# Mutating an antibody Fv against a halobacterial homeodomain-like protein

The target was a homeodomain-like domain-containing protein from Halobacteria.

Target sequence: MVMKNNQRGLLVKHLSSDELDRAIADAQKADETHLVRRLCYVKNLYAGDTREEAGDRVGISPSTTRRWAQAWNEVLY

Starting Fv, with heavy chain (HC) and light chain (LC) each numbered sequentially: VH: EVQLQQSGTVLARPGTSVKMSCKASGYNFAGAYIHWVKQRPGQGLEWIGSIFPSSGSTNYKQKFKGKAKLTAVTSASTAYMEVNSLTNEDSAVYYCTRESFTSPLDYWGQGTLVTVSA VL: DIQMTQTTSSLSASLGDRVTIGCRASQDIRRNVNWYQQKPDGAVRLLIYYASSLYSGVPSRFSGSGSGTHFSLTISNLEQEDIGTYFCHQEYDDTQTFGSGTKLEIK

Computed backbone of the complex, before any changes:
């Protein structure tokens, strides 16, 4: 399956919303700042943000949002 | 343990091509970006491009489009870069490095030295 | 492309010193700066990510700061193993760039 750069919302839901919240809390507790940012980006997408909106909230450019979503889709949870 | 093992030194003639490898171990190779970085003697680091191994999707710095070609073979956990039409300006050490969902460029290969001479 | 400028190309300092290496971005990149050390043998490792976060296994004498366009890496209590070249790196944009590097030598 190939994600298109301009398309909204082709995101694999590896976790439920509750599991995602728990993963964020665990990463915060472990002081894993990079992981927190990436998981928060995913949470913004779960909430219905476009990639651009979700990325802006975590401080990355529109072009970087595609790369972060693709990496998430291939995470092995 | 995460490792990126790069292929050995290459001595090449101008006008030819070189293909170098970056063998990954210790993580899910298919699900993490491989980035390639050039360093000329006595110079800094210059980003070339990236590949996502599971899809083969690539992104290149403009000056390297058509000059470098990134590929990956997921079954072999190996990324490749081919540099064509070699000139003296291509003499450099080339690094591969990993980006994952959890980490920026955290693991680097040892580098491949390419020397182009007549 | 976003340019990353390290105006100091080399530094010489003594063991135990505190040194600060600067980096400037050509545009606002928020906190999307990482710092790398390249050892004399060529080995590269990540030290600091997202401007100020310490990467796992890196000694706490390394610290980073800054946001927007101005960033710095500070090494406290300089040790012999800190010899090498230090690069800033931006990943705000998908087309990534590095600073030119600052070589650190210890007297």

None of these binders was made or assayed, so every structure and binding outcome below is a computed prediction.

## 1. HC N28T

HC N28, in CDR-H1, hydrogen-bonded to the backbone of target E74 and rested against target L76. Threonine was predicted to be neutral, and the starting design remained the current lead. HC T28 kept the packing but lost the hydrogen bond, which suggested that this bond contributed little.

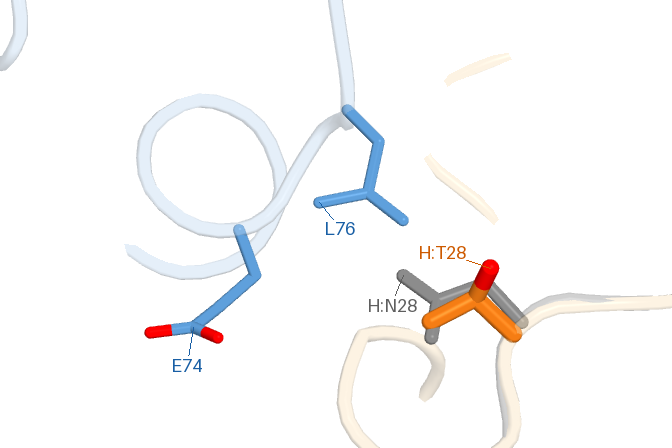
HC N28T beside target E74 and L76, with the old side chain in gray, the new one in orange and target residues in blue. Each close-up shows one of several predicted models, with close polar atoms joined by dashes; the text goes by what most predictions agree on, which may be fewer bonds.

## 2. LC N32D + LC Y92R

LC N32, in CDR-L1, hydrogen-bonded to target R37 and the G59 backbone. LC Y92, in CDR-L3, lay along target G59, I60 and S61, with its backbone bonded to target S61 and T64. The pair was predicted to be tolerated, without gain, and was not kept.

The Fv adopted a different pose, in which LC D32 only grazed target S61, P62 and S63, and the LC R92 backbone bonded to target R66. The tie therefore said little about either mutation in the original arrangement.

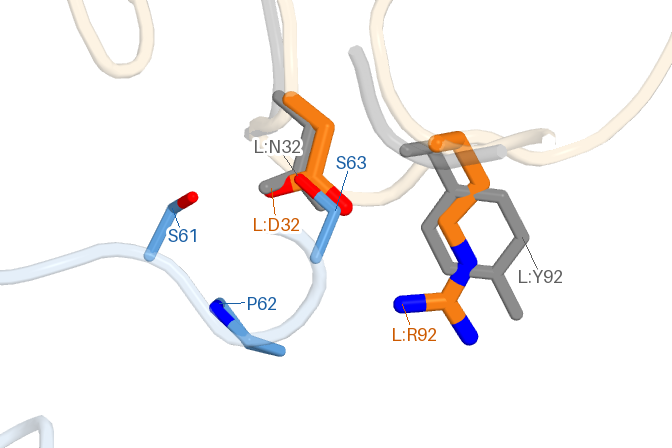
LC N32D + LC Y92R near target S61, P62 and S63, with the old binder overlaid on the new pose.

## 3. LC E91D + LC T95L

Within CDR-L3, LC E91 brushed target H34, T64 and R67, while LC T95 had no consistent contact. This mutant came out ahead in the prediction and became the current lead.

LC D91 lightly touched target T64 and R67, and LC L95 found no lasting partner. Hydrogen bonds from HC N28 to target E74 and from HC S100 to target R38 disappeared, as did HC E99's packing against target R67. The contacts did not explain the gain, and neither mutation could be credited alone.

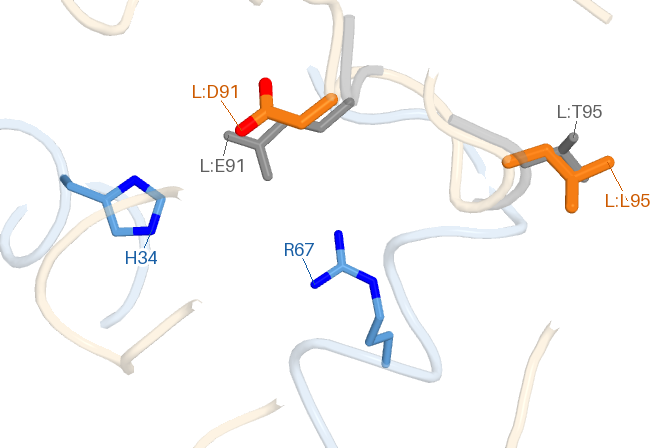
LC E91D + LC T95L with target H34 and R67.

## 4. LC R30G

LC R30, in CDR-L1, formed a salt bridge with target D56, bonded to its backbone and leaned on target G59. Glycine was disfavored by the calculation and was dropped. It made no persistent contact, so the likely cost was the lost charge pair, perhaps with added loop flexibility.

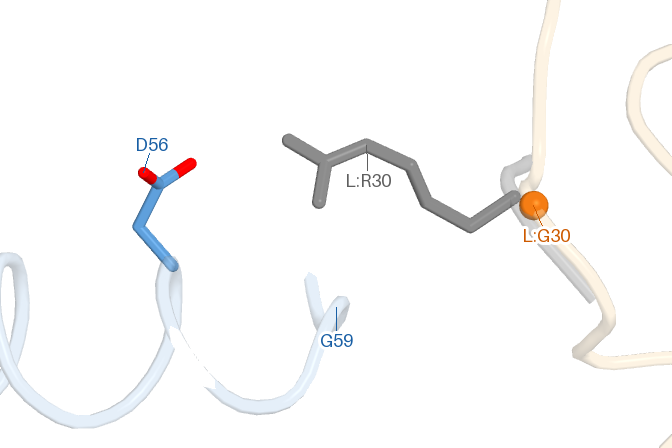
LC R30G beside target D56 and G59.

## 5. LC D91T

The recently introduced LC D91 only skimmed target T64 and R67. Threonine was predicted to be deleterious, so aspartate stayed. The same faint contacts persisted, hinting that what mattered was negative charge near target R67, which can act without close packing.

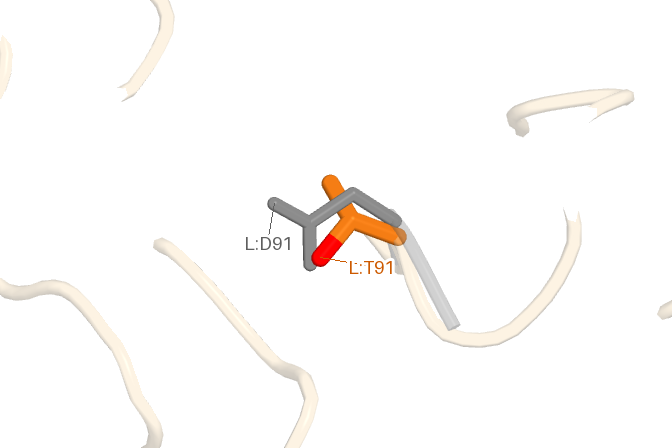
LC D91T, with no target residue near enough to draw.

## 6. HC P104L

HC P104, in CDR-H3, sat against target H34. The calculation favored leucine, which was carried into the current lead.

HC L104 still met target H34. The hydrogen bonds from HC N28 and HC S100 returned, and HC F101 gained contact with target V42. Releasing proline's backbone constraint while keeping a nonpolar side chain may have let the loop settle better.

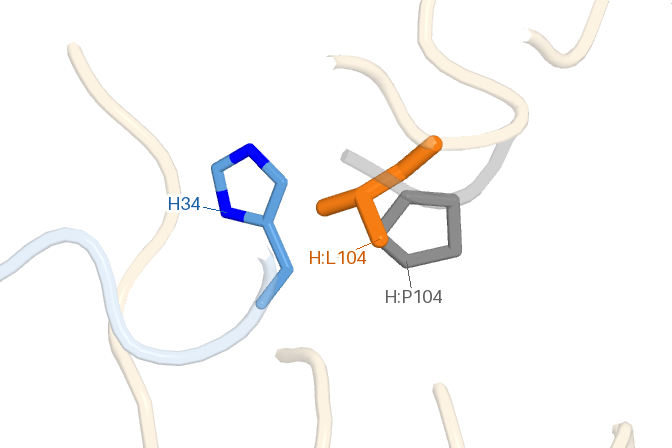
HC P104L against target H34.

## 7. HC Y33D + HC F101G

HC Y33, in CDR-H1, lay against target R67 and hydrogen-bonded to target Q70. HC F101, in CDR-H3, nestled among target L35, R38, L39, V42, A71, W72 and V75. The pair was predicted to be severely damaging and was discarded.

No reliable pose emerged. Emptying a largely hydrophobic pocket between helices was a plausible cause, though the two mutations' effects could not be separated.

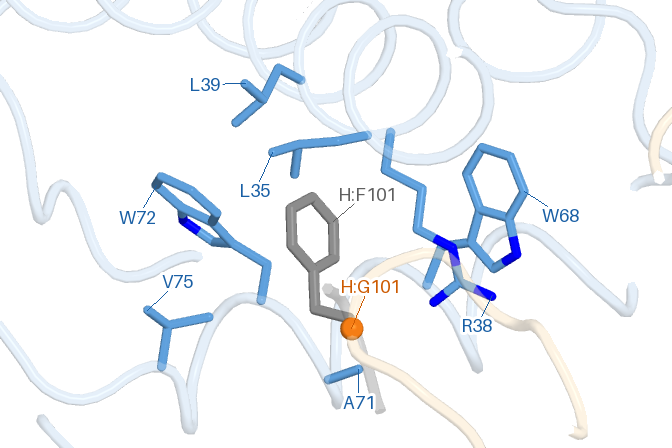
HC F101G overlaid on the earlier pose, among target L35, R38, L39, W68, A71, W72 and V75.

## 8. HC S100F + LC Y92P

HC S100, in CDR-H3, bonded through its backbone to target R38. LC Y92 covered the target's G59–S61 loop and made backbone hydrogen bonds to target S61 and T64. The mutant came out far behind in the prediction, leaving the current lead unchanged.

The Fv could not be placed with confidence. Proline lacks an amide hydrogen and may have disrupted the backbone pairing, while phenylalanine may have crowded CDR-H3.

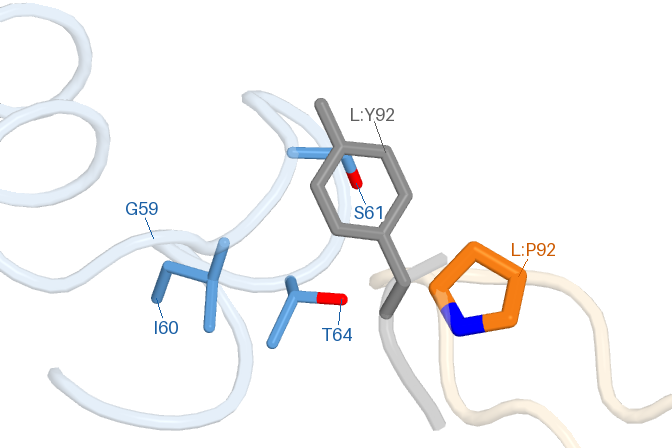
LC Y92P overlaid on the earlier pose, with target G59, I60, S61 and T64.

## 9. HC F101R

HC F101 occupied the pocket lined by target residues including L35, L39, W72 and V75. Arginine was strongly disfavored by the calculation and was not retained.

The model gave no dependable pose. A positive charge probably suited neither the nonpolar walls nor neighboring target R38. Unlike mutant 7, this single mutation isolated the importance of HC position 101.

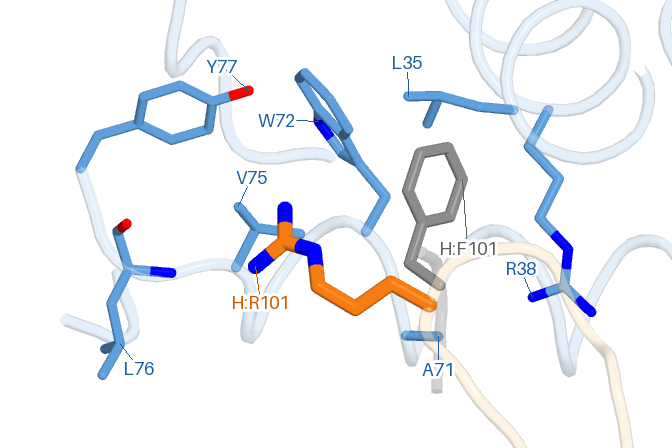
HC F101R overlaid on the earlier pose, among target L35, R38, A71, W72, V75, L76 and Y77.

## 10. LC Y92H

LC Y92 combined packing along target G59–S61 with backbone hydrogen bonds. Histidine was predicted to be highly deleterious, and tyrosine stayed.

LC H92 touched target P62 instead. Also lost were HC T102's contact with target L35 and hydrogen bonds from LC Y49 to target T33 and from LC D93 to target S61. The smaller, more polar ring apparently could not hold the loop in register.

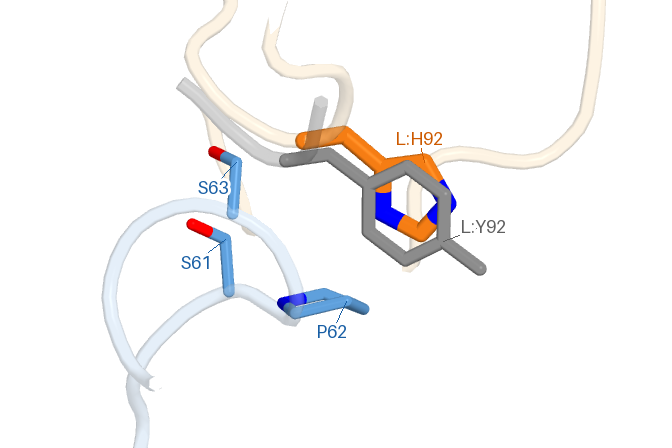
LC Y92H near target S61, P62 and S63, with the old binder overlaid on the new pose.

## 11. LC D91S

LC D91 had only glancing contact with target T64 and R67. With serine there, the mutant came out far behind in the prediction and was set aside.

LC S91 grazed target T64 alone, too small a contact change to explain the drop. Since serine and threonine both removed the carboxylate, a role in charge balance or loop shape seemed likely.

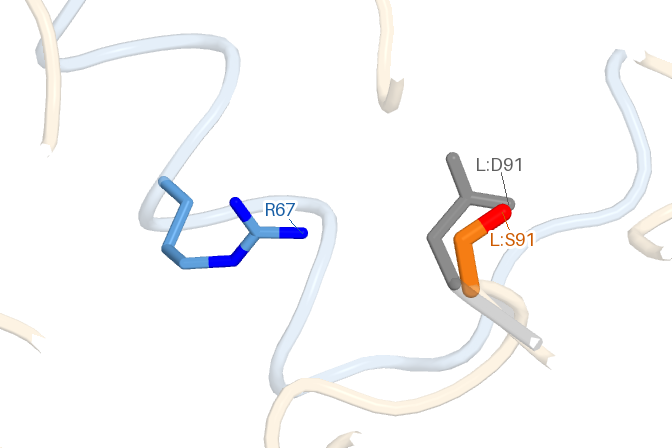
LC D91S near target R67.

## 12. LC D94Y

LC D94, in CDR-L3, formed a salt bridge with target R67, rested on target S63 and bonded through its backbone to target S63 and T64. Tyrosine was predicted to be very damaging and was rejected.

LC Y94 preserved the interactions with target S63 but lost the others. An uncharged ring was presumably a poor substitute for an acid facing arginine.

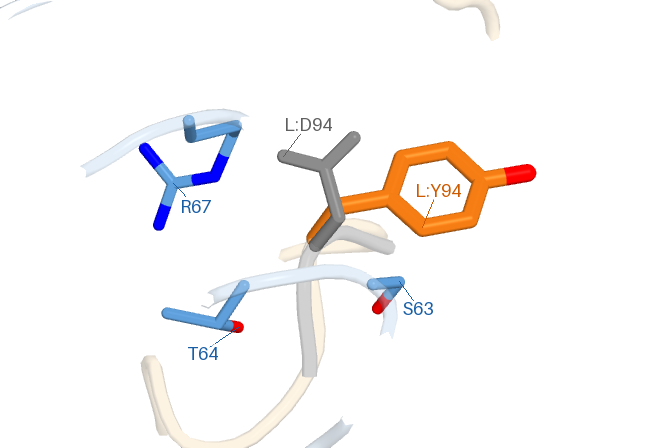
LC D94Y with target S63, T64 and R67.

## 13. LC N32Y

LC N32 bridged target R37 and the G59 backbone with hydrogen bonds. The calculation heavily disfavored tyrosine, so the current lead stood.

In a shifted pose, LC Y32 bonded to target D56 and the I60 backbone and lay along target I60–P62. Meanwhile, HC E99 and HC S100 lost their links to target R38, and HC N28 left target L76. The bulky ring seemed to gain local contacts by displacing the heavy chain from its own.

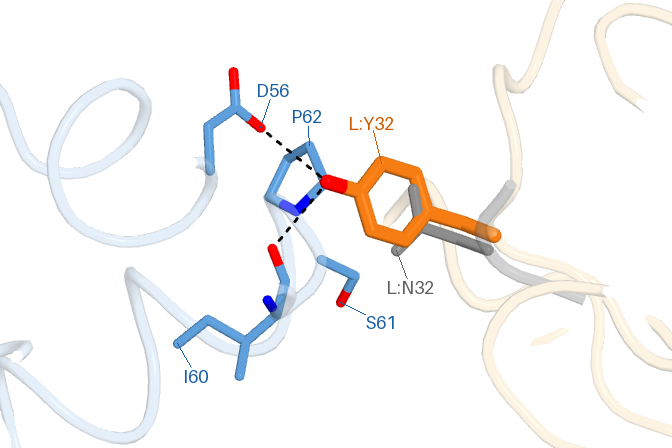
LC N32Y with target D56, I60, S61 and P62, with the old binder overlaid on the new pose.

## 14. HC E99S + LC Y49W

HC E99, in CDR-H3, formed salt bridges with target R38 and R67. Framework residue LC Y49 lay against target T33 and H34 and bonded to the T33 backbone. Together the mutations were predicted to be deleterious, and neither was kept.

HC S99 merely brushed target R67, and LC W49 retained only target H34. HC F101 and HC T102 lost contact with target L35, and HC L104 with target H34. Either the missing charge or the larger ring could have been responsible.

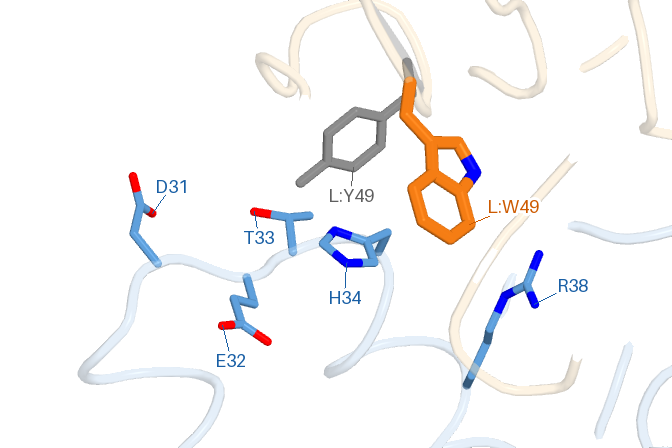
LC Y49W near target D31, E32, T33, H34 and R38.

## 15. HC S54G

HC S54, in CDR-H2, made marginal contact with target E74. Glycine was predicted to be beneficial, and this mutant became the current lead.

HC G54 had no regular target contact, while HC F52 lost its packing with target A71 and HC T102 with target L35. These changes did not account for the gain, although glycine may have eased a turn in the loop.

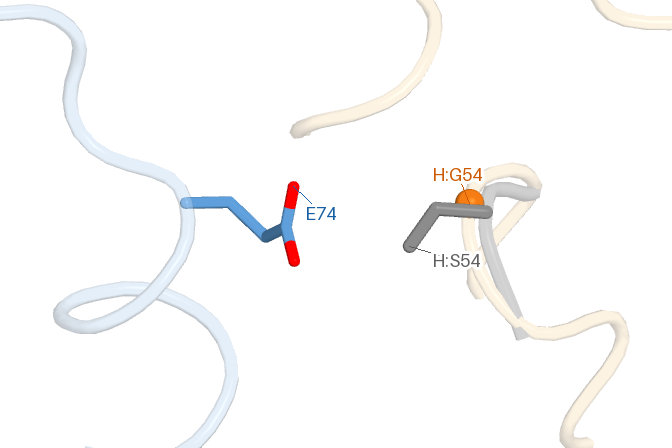
HC S54G near target E74.

## 16. HC T102A

HC T102, in CDR-H3, hydrogen-bonded through its backbone to target H34. Alanine was predicted to be severely damaging and was not adopted.

No trustworthy pose was found. Because alanine can make the same backbone bond, threonine's branched, hydroxyl-bearing side chain probably helped shape the loop beside HC F101.

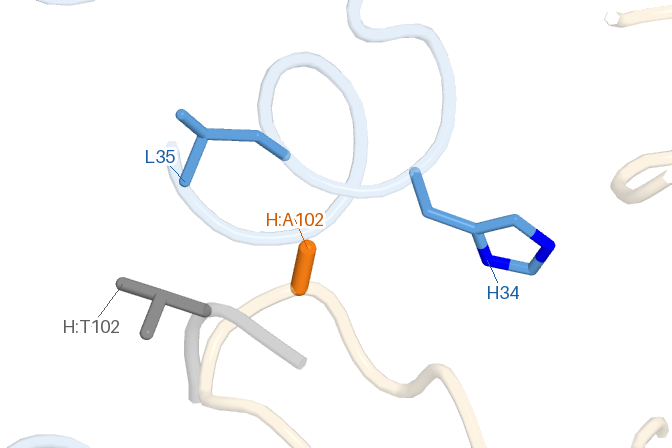
HC T102A with target H34 and L35.

## 17. HC A32N + HC T102A

HC A32, in CDR-H1, had no sustained target contact, whereas HC T102 made its backbone bond to target H34. This pair came out far behind in the prediction, and the current lead was kept.

The pose was again uncertain. HC T102A alone had sufficed for such a drop, so HC A32N offered no evident rescue, and its own effect remained unknown.

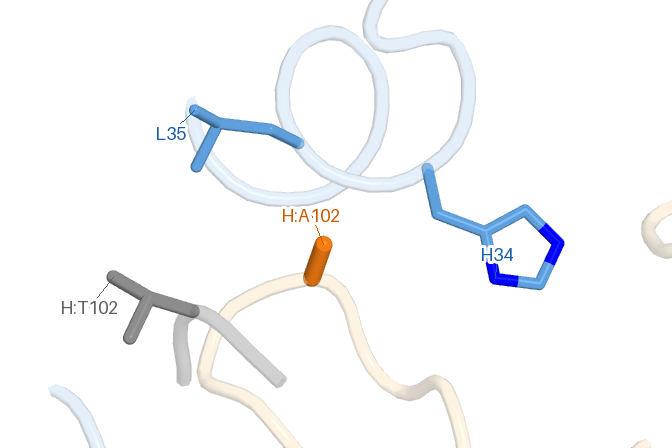
HC T102A in the double mutant, with target H34 and L35.

## What this target wants from a binder

The best design carried LC E91D + LC T95L + HC P104L + HC S54G. It came out far ahead of the start in the prediction, with a confidently modelled interface.

Its sequence: VH: EVQLQQSGTVLARPGTSVKMSCKASGYNFAGAYIHWVKQRPGQGLEWIGSIFPGSGSTNYKQKFKGKAKLTAVTSASTAYMEVNSLTNEDSAVYYCTRESFTSLLDYWGQGTLVTVSA VL: DIQMTQTTSSLSASLGDRVTIGCRASQDIRRNVNWYQQKPDGAVRLLIYYASSLYSGVPSRFSGSGSGTHFSLTISNLEQEDIGTYFCHQDYDDLQTFGSGTKLEIK

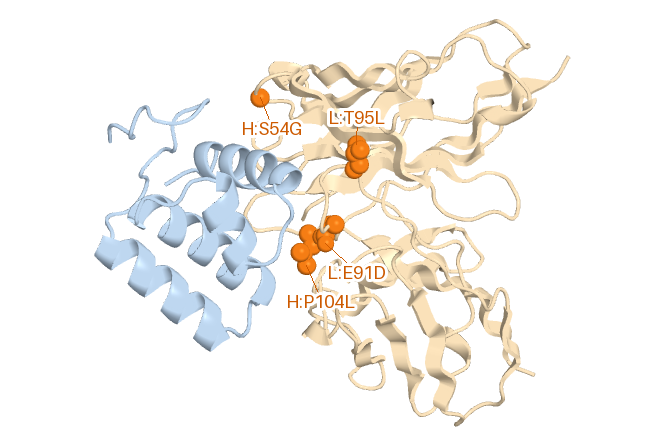
The final complex, with the target in pale blue, the binder in pale orange and side chains that differ from the start as orange spheres.

The predictions favored a large nonpolar side chain, phenylalanine, at HC 101 in the pocket between the target's helices, supported by threonine at HC 102 and leucine at HC 104 near target H34. Along the target's G59–S61 loop, they favored tyrosine at LC 92 and a compact, polar asparagine at LC 32.

They also favored complementary charges: acids at LC 91 and LC 94 near target R67, and arginine at LC 30 opposite target D56. HC E99 and HC Y33 held their contacts with the target's helices in the best design, but were mutated only in pairs, so their individual importance was less certain.

The calculations argued against placing a positive charge in the pocket, neutralizing those acids, putting a bulky ring at LC 32 or trimming HC T102. Predicted gains came at loop positions with little direct contact, including glycine at HC 54, while the main anchors stayed in place. Sparse contact did not make a position free to change, however, as LC 91 showed.